The starting design is an antibody Fv, modelled with its heavy-chain and light-chain loops against an SgcJ/EcaC family oxidoreductase from Pseudomonas.

Target: MKGITLLALLALPFAAHATPQCPAKPDVASLFDRWNAALLTGEPAQVAATYGADAVLLPTLSNRVRMTHDERLDYFQHFLANKPSGRIVSRTSQAACDSALDAGIYEFTFATTGETVQARYSFNYRWDGQQWLIASHHSSLMPEAAH

Starting design: VH: QVQLQQSDAELVKPGASVKISCKASGYNSIGIFMHWVKQKPEQGLEWIGYILTEVGYTKYNEKFKGKATLTADKSSSTAYMQLNSLTSEDSAVYFCKMSSGKYWGQGTTLTVSS VL: DIVMTQSQKFMSTSLGNRVSVTCKASQNIGNKLAWFQQKPGQSPKTLIYSASTRQSGVPDRFTGSGSGTDFTLTINNVQSEDLAEYFCQQNDNGRYTFGGGTKLEIK

The two are predicted to dock like this:
Amino acid sequence: MKGITLLALLALPFAAHATPQCPAKPDVASLFDRWNAALLTGEPAQVAATYGADAVLLPTLSNRVRMTHDERLDYFQHFLANKPSGRIVSRTSQAACDSALDAGIYEFTFATTGETVQARYSFNYRWDGQQWLIASHHSSLMPEAAH
Amino acid sequence: QVQLQQSDAELVKPGASVKISCKASGYNSIGIFMHWVKQKPEQGLEWIGYILTEVGYTKYNEKFKGKATLTADKSSSTAYMQLNSLTSEDSAVYFCKMSSGKYWGQGTTLTVSS
Amino acid sequence: DIVMTQSQKFMSTSLGNRVSVTCKASQNIGNKLAWFQQKPGQSPKTLIYSASTRQSGVPDRFTGSGSGTDFTLTINNVQSEDLAEYFCQQNDNGRYTFGGGTKLEIK
Repeated sequence: MKGITLLALLALPFAAHATPQCPAKPDVASLFDRWNAALLTGEPAQVAATYGADAVLLPTLSNRVRMTHDERLDYFQHFLANKPSGRIVSRTSQAACDSALDAGIYEFTFATTGETVQARYSFNYRWDGQQWLIASHHSSLMPEAAH
Repeated sequence: QVQLQQSDAELVKPGASVKISCKASGYNSIGIFMHWVKQKPEQGLEWIGYILTEVGYTKYNEKFKGKATLTADKSSSTAYMQLNSLTSEDSAVYFCKMSSGKYWGQGTTLTVSS
Repeated sequence: DIVMTQSQKFMSTSLGNRVSVTCKASQNIGNKLAWFQQKPGQSPKTLIYSASTRQSGVPDRFTGSGSGTDFTLTINNVQSEDLAEYFCQQNDNGRYTFGGGTKLEIK
């Protein structure tokens, strides 16, 4: 009666046929911290790796929208030259099943010059089945009064 | 080894406008801040504003809003400062300075004289 | 507006001495302070940024110290070429104000 361990066959990995399920709700502060830590490495490839393959970047210091991995890499190759680091000034966040929004104001400090700049930002994150990646990132400098 | 070359001294009448140039040799870079600074004898230095030359974004000292207008031409690597409605209080030496550079421009002397 | 105060307008010293130029901010600016040197008849040049970091090519006899509201530029072993005016500047939150300057004379 031992050879038909039917329970063993019932123990086949359920995950092999899993339908999409909501991942654990992300901590958007830790997602920002990972992106910011990537800036601090000084390695454009590490920053670009936090973005999904089809991610859209509307960057702080360039008027050109970056739509491909190579375009995002090119932006960060130049952006990192002055060793930026980010700090959240204010944050609002929302989460859904496979997406999360982090939006507000952050400030960059450029270590090589001591310059600071504030920008309004949004990060839209998407779960790809394994990790949270940036799907869209908009960063705009604070407006000046007209005239 | 970026060098900043400013336009020549200006002598102008009250009420006029002037445009001072600052040419940076040998660069085109994302994230370069070009600052403008005013120096009057015995009054020290005043920050006017900066331009992020790649994107044209400007930030001004409140005192100089409406007085100064900062622009840049990326194709010639030249930043400009226009000063409007000139008075004798605008007589000064004006410097440009890159955020990443040790050296400032040589200065442009503006004399506003009736 | 953040007011930067350099309480001494003039300082006199001899070659080889140590001098300290002080600068006080009207509010906490962290380490967001720069020091500039302007020799007679010349444009200013950057000595120190982020309170204590020397700009490339600045001699190590120049040191910056302090944080928050009280800052010091120290010149060790003063040389004749150090005859200049020295300015502090804060750059906290993208606003920039200068101290009034300190003129160093060398006897």

Numbering is sequential along each chain, and residues without a chain label belong to the target. Heavy-chain Ile30, Val55 and Tyr57 cover a patch around Leu61 and Leu141. Heavy-chain Phe33 and His35 meet Glu115, while the light chain lies along the stretch from Glu107 to Thr116. All structures here are models, so every effect on binding is a prediction rather than a measurement.

## Design 1

Q: What do heavy-chain T53I and S99L do to the starting design?

A: The design ranks worse. Heavy-chain position 53 has no steady contact either way. Heavy-chain Ser99 rests against Glu115, whereas leucine only grazes Asn82 and Thr113, and light-chain Tyr49 loses its hydrogen bond to the Thr112 backbone. The larger side chain may fit poorly here.

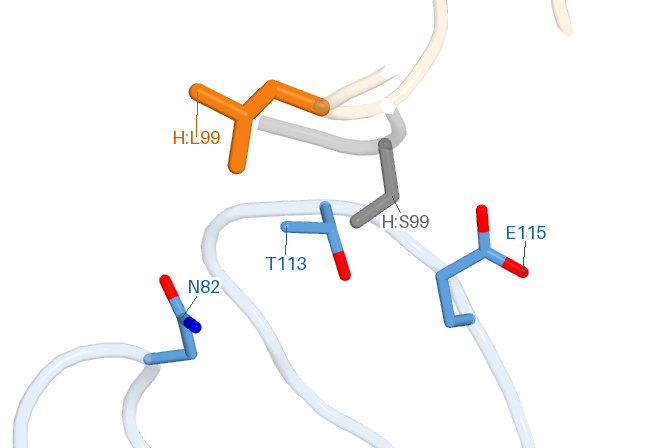
Heavy-chain S99L near Asn82, Thr113 and Glu115, with the old side chain gray, the new one orange and target residues blue. Each close-up shows one of several predicted models, with close polar atoms joined by dashes; the discussion ignores those that don't recur across predictions.

## Design 2

Q: How do heavy-chain Y57E and light-chain G94N fare?

A: Predicted affinity falls sharply, and the pose shifts. Heavy-chain Tyr57 lies against Leu141 and Met142 and hydrogen-bonds to the latter's backbone; glutamate hardly reaches Leu141. Light-chain Asn94 adds hydrogen bonds to Thr116, but these probably cannot compensate for putting a charge beside nonpolar residues.

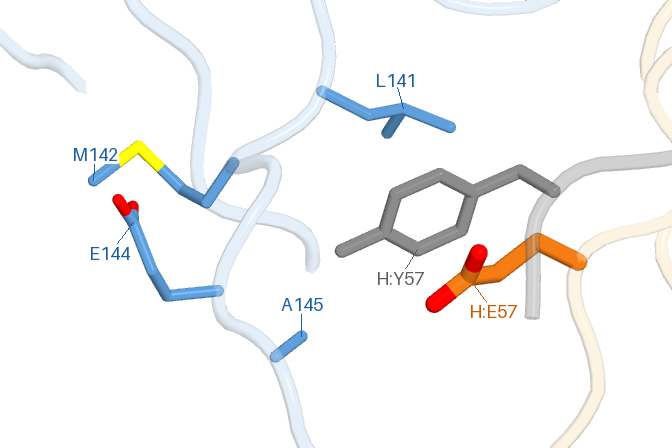
Heavy-chain Y57E near Leu141 and Met142.

## Design 3

Q: What follows from heavy-chain G31W and F33V?

A: The design comes out far behind in the prediction, with no reliable placement. In the current lead, heavy-chain Gly31 brushes Leu61 and Asn82, and heavy-chain Phe33 presses on Phe110 and Glu115. Tryptophan may crowd the first site, or valine may leave a gap at the second.

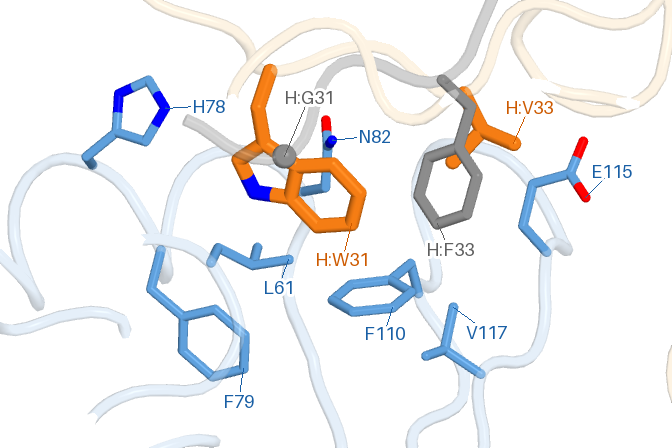
Heavy-chain G31W and F33V amid Leu61, Asn82, Phe110 and Glu115.

## Design 4

Q: Where do heavy-chain V55W and light-chain Y49H lead?

A: They are expected to hurt considerably, and the binder's position becomes uncertain. Heavy-chain Val55 nestles against Leu61, Ser62 and Asn63, where tryptophan may be too bulky. Histidine may also lack the reach of light-chain Tyr49 toward Thr112 and Thr113.

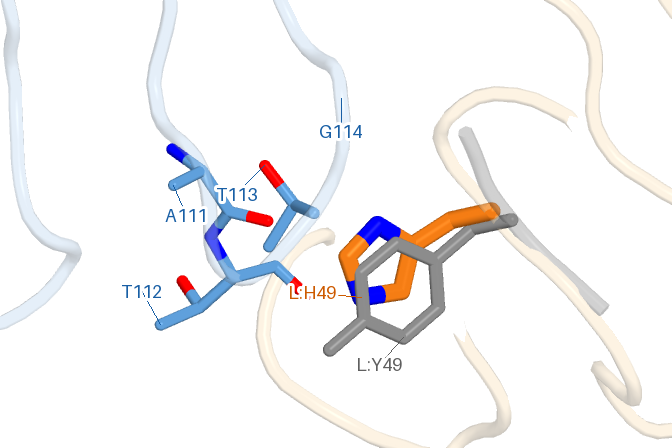
Light-chain Y49H beside Thr112 and Thr113.

## Design 5

Q: What about heavy-chain Y50H with light-chain N91R?

A: Predicted affinity falls. Heavy-chain His50 trades faint contact with Val117 for a hydrogen bond to Glu115. Light-chain Arg91 bonds to the Thr112 and Thr113 backbone, where asparagine bonds to that of Gly114. However, the pose moves and packing on Leu141 and Met142 is lost, which may outweigh the new bonds.

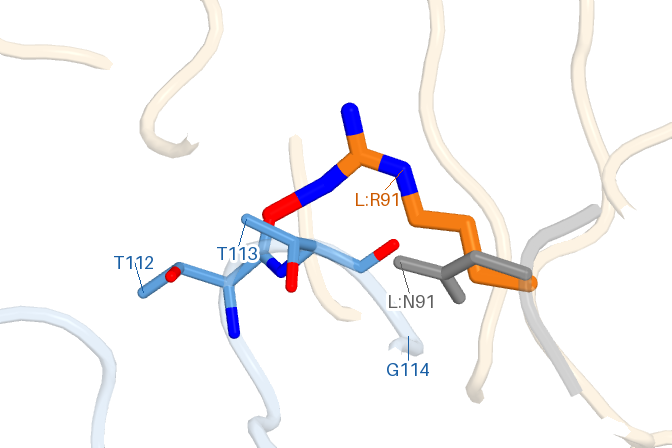
Light-chain N91R near Thr112, Thr113 and Gly114, with the old binder laid onto the new pose.

## Design 6

Q: How does the prediction respond to light-chain K32N and Y49S?

A: The design ranks far worse and has no trustworthy pose. Neutral asparagine cannot keep the salt bridge from light-chain Lys32 to Glu107, and serine is probably too short to replace light-chain Tyr49 against Thr112 and Thr113. Either loss could matter.

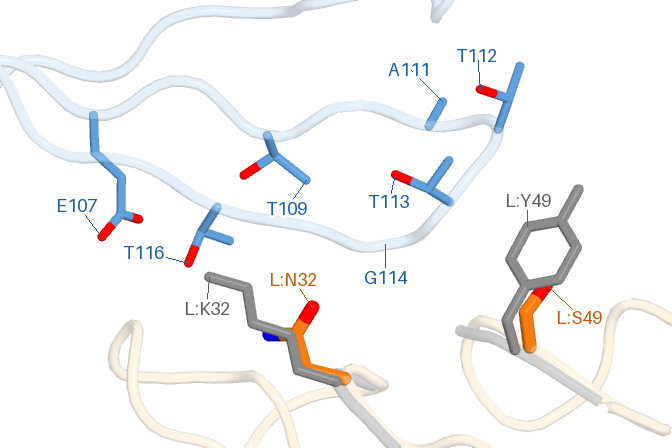
Light-chain K32N and Y49S near Glu107, Thr112 and Thr113, with the variant laid onto the earlier pose.

## Design 7

Q: What happens with heavy-chain F33E and L52A?

A: Predicted affinity drops steeply, and no dependable complex emerges. Glutamate in place of heavy-chain Phe33 could repel Glu115, while alanine offers little of the surface that heavy-chain Leu52 sets against Leu141. The starting design is still the current lead.

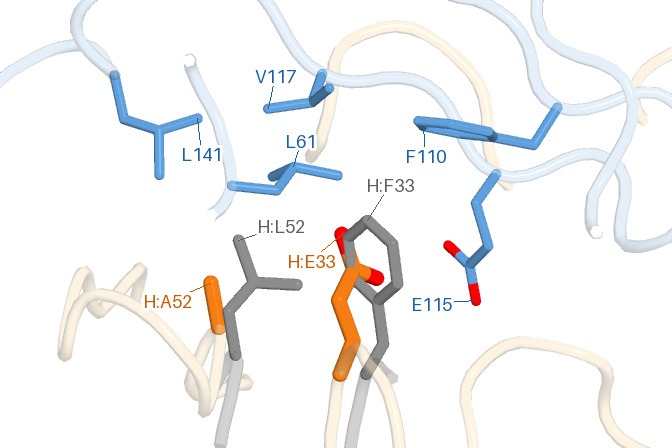
Heavy-chain F33E and L52A near Phe110, Glu115 and Leu141, with the variant laid onto the earlier pose.

## Design 8

Q: What comes of heavy-chain S100A and G101W?

A: The design comes out ahead in the prediction and becomes the current lead, so both mutations carry forward. Previously, these CDR-H3 positions make only glancing contact with Thr113. Now both form backbone-to-backbone hydrogen bonds with it. The backbone of heavy-chain Ala100 also bonds to Glu115, and heavy-chain Trp101 covers Thr113 and Gly114 and bonds to the Thr112 backbone. Pairing with this loop and shielding it likely explains the gain.

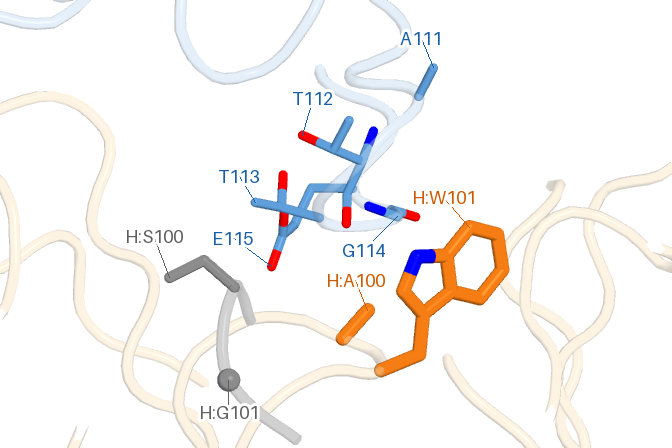
Heavy-chain S100A and G101W along Thr112, Thr113, Gly114 and Glu115, with the old binder laid onto the new pose.

## Design 9

Q: How do heavy-chain N28I and light-chain Y96K compare with the current lead?

A: They rank worse. Heavy-chain Asn28 rests on His78 and light-chain Tyr96 skims Gly114 through Thr116, but neither replacement keeps a steady contact. Heavy-chain Trp101 also loses its bond to Thr112. The lost His78 contact or a poorly accommodated charge may be responsible.

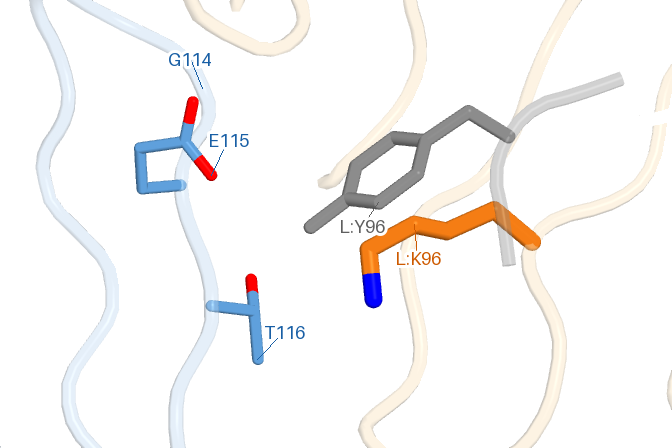
Light-chain Y96K near Gly114, Glu115 and Thr116.

## Design 10

Q: What is the effect of heavy-chain F33Y and V55A?

A: The pair is expected to hurt greatly, leaving the pose unresolved. Heavy-chain Phe33 sits against Phe110, Glu115 and Val117, perhaps with no room for a hydroxyl. Alanine may also be too small to replace heavy-chain Val55 at Ser62 and Asn63.

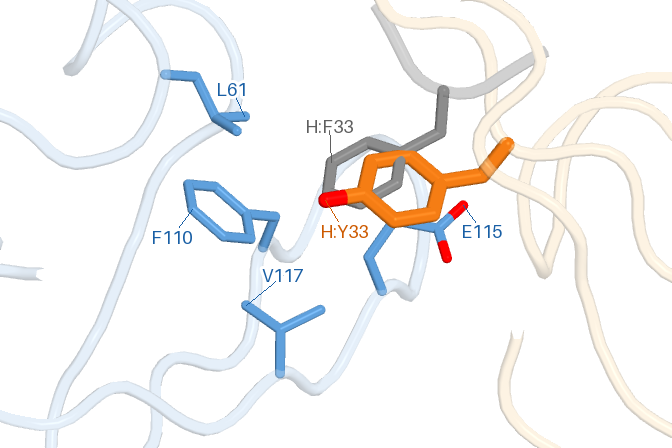
Heavy-chain F33Y among Phe110, Glu115 and Val117.

## Design 11

Q: How do heavy-chain I32V and light-chain K32R turn out?

A: Predicted affinity rises, and both mutations join the current lead. Heavy-chain position 32 makes no steady contact either way, though the neighbouring heavy-chain Gly31 gains a backbone hydrogen bond to Asn82. Light-chain Lys32 by now only grazes the target, whereas arginine settles on Thr109. Its longer reach may help, but neither mutation is tested alone.

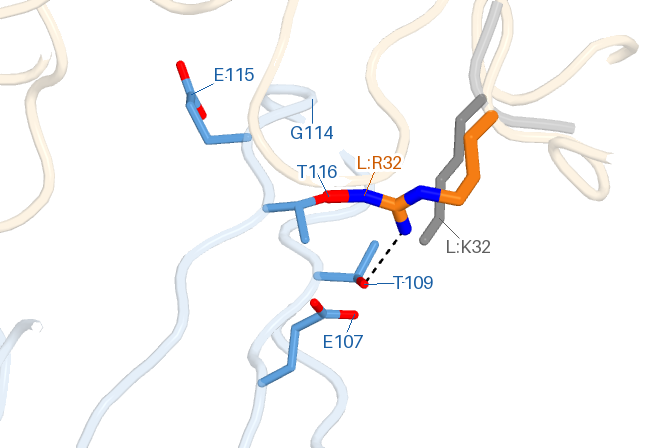
Light-chain K32R near Glu107, Thr109 and Thr116.

## Design 12

Q: What do heavy-chain G31V and light-chain Y49R bring?

A: The design comes out behind in the prediction. Heavy-chain Val31 keeps the Asn82 bond and adds packing on Leu61. Light-chain Arg49 bonds to the Ala111 backbone and leans on Thr112, both of which tyrosine now scarcely meets. Elsewhere, heavy-chain Lys65 loses a salt bridge to Glu144, but the local contacts do not explain the decline.

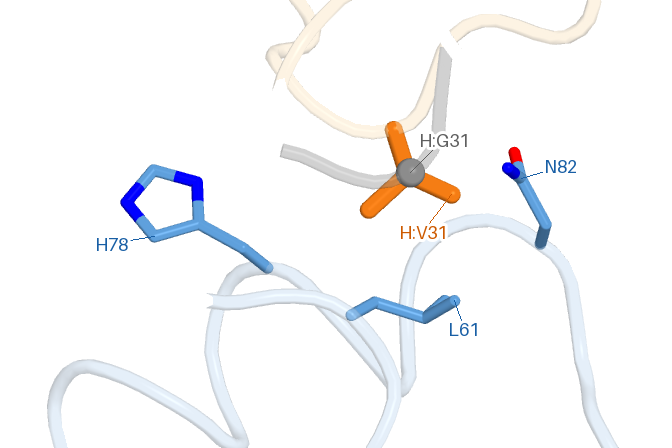
Heavy-chain G31V near Leu61, His78 and Asn82.

## Design 13

Q: What results from heavy-chain L52I and light-chain Y96V?

A: The design ranks better, and the current lead takes both mutations. Heavy-chain Ile52 lies against Leu61, as leucine does, while light-chain Val96 gives up tyrosine's contacts with Glu115 and Thr116. The benefit may be indirect: heavy-chain Ile30, Val55 and Trp101 gain packing on Tyr75, Leu61 and Thr112, respectively.

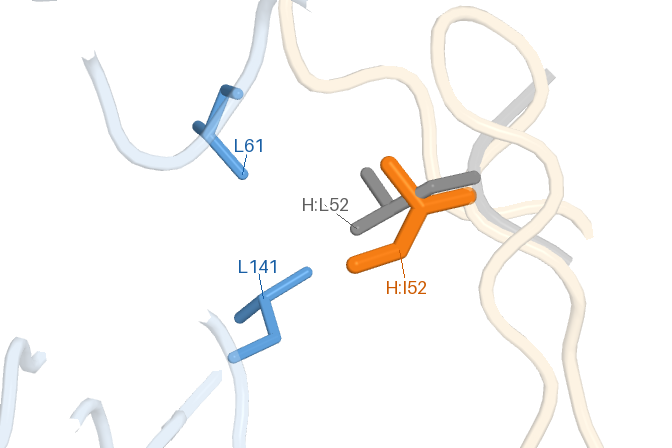
Heavy-chain L52I near Leu61 and Leu141.

## Design 14

Q: Where do heavy-chain S29Y and I52N leave the design?

A: It lands far behind in the prediction. Heavy-chain Tyr29 loses serine's slight contact with His78, and heavy-chain Asn52 hardly meets Leu61. A polar amide probably suits this greasy spot less well than isoleucine, despite new hydrogen bonds elsewhere.

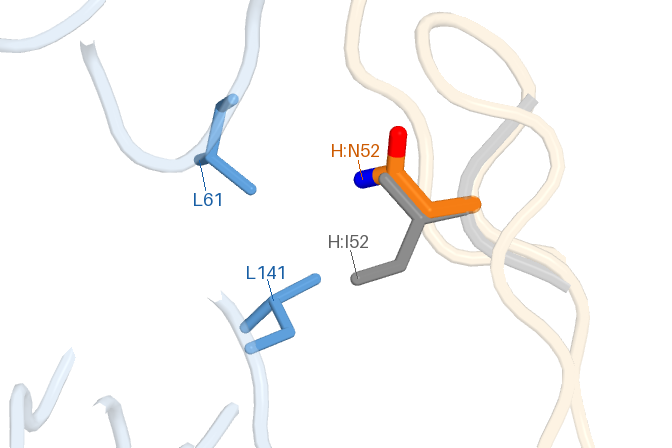
Heavy-chain I52N near Leu61 and Leu141.

## What the target wants

The best overall is design 13, which ranks far better than the start and has a confidently predicted interface. It carries heavy-chain I32V, L52I, S100A and G101W, plus light-chain K32R and Y96V.

Final design: VH: QVQLQQSDAELVKPGASVKISCKASGYNSIGVFMHWVKQKPEQGLEWIGYIITEVGYTKYNEKFKGKATLTADKSSSTAYMQLNSLTSEDSAVYFCKMSAWKYWGQGTTLTVSS VL: DIVMTQSQKFMSTSLGNRVSVTCKASQNIGNRLAWFQQKPGQSPKTLIYSASTRQSGVPDRFTGSGSGTDFTLTINNVQSEDLAEYFCQQNDNGRVTFGGGTKLEIK

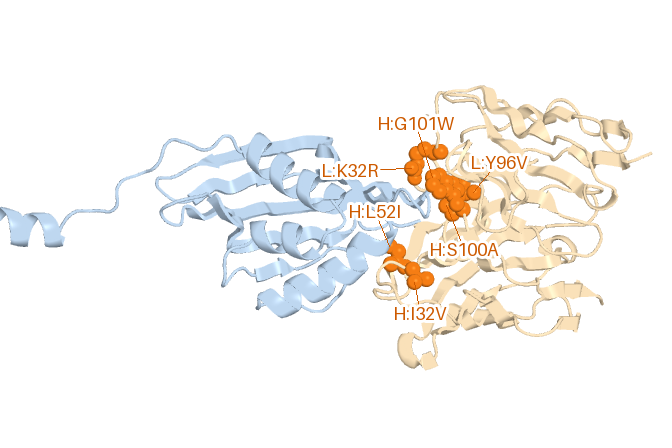
The whole final complex, with the target pale blue, the binder pale orange and side chains that differ from the start as orange spheres.

The predictions favor medium-sized nonpolar side chains around Leu61, supplied by heavy-chain Ile30, Ile52 and Val55. They also favor aromatic rings, with heavy-chain Phe33 against Glu115 and Val117, and heavy-chain Tyr57 against Leu141 and Met142.

Along Thr112 to Thr116, the favored arrangement combines backbone pairing by small heavy-chain Ala100 and broad heavy-chain Trp101 with hydrogen bonds from heavy-chain His35 and light-chain Arg32 and Asn91. Positively charged heavy-chain Lys65 and light-chain Arg95 complement Glu144.

The models argue against replacing heavy-chain Phe33, Val55 or Tyr57, enlarging heavy-chain Gly31, or making heavy-chain position 52 tiny or polar. They also disfavor every design that replaces light-chain Tyr49. Because mutations come in pairs, each single-position lesson remains an inference.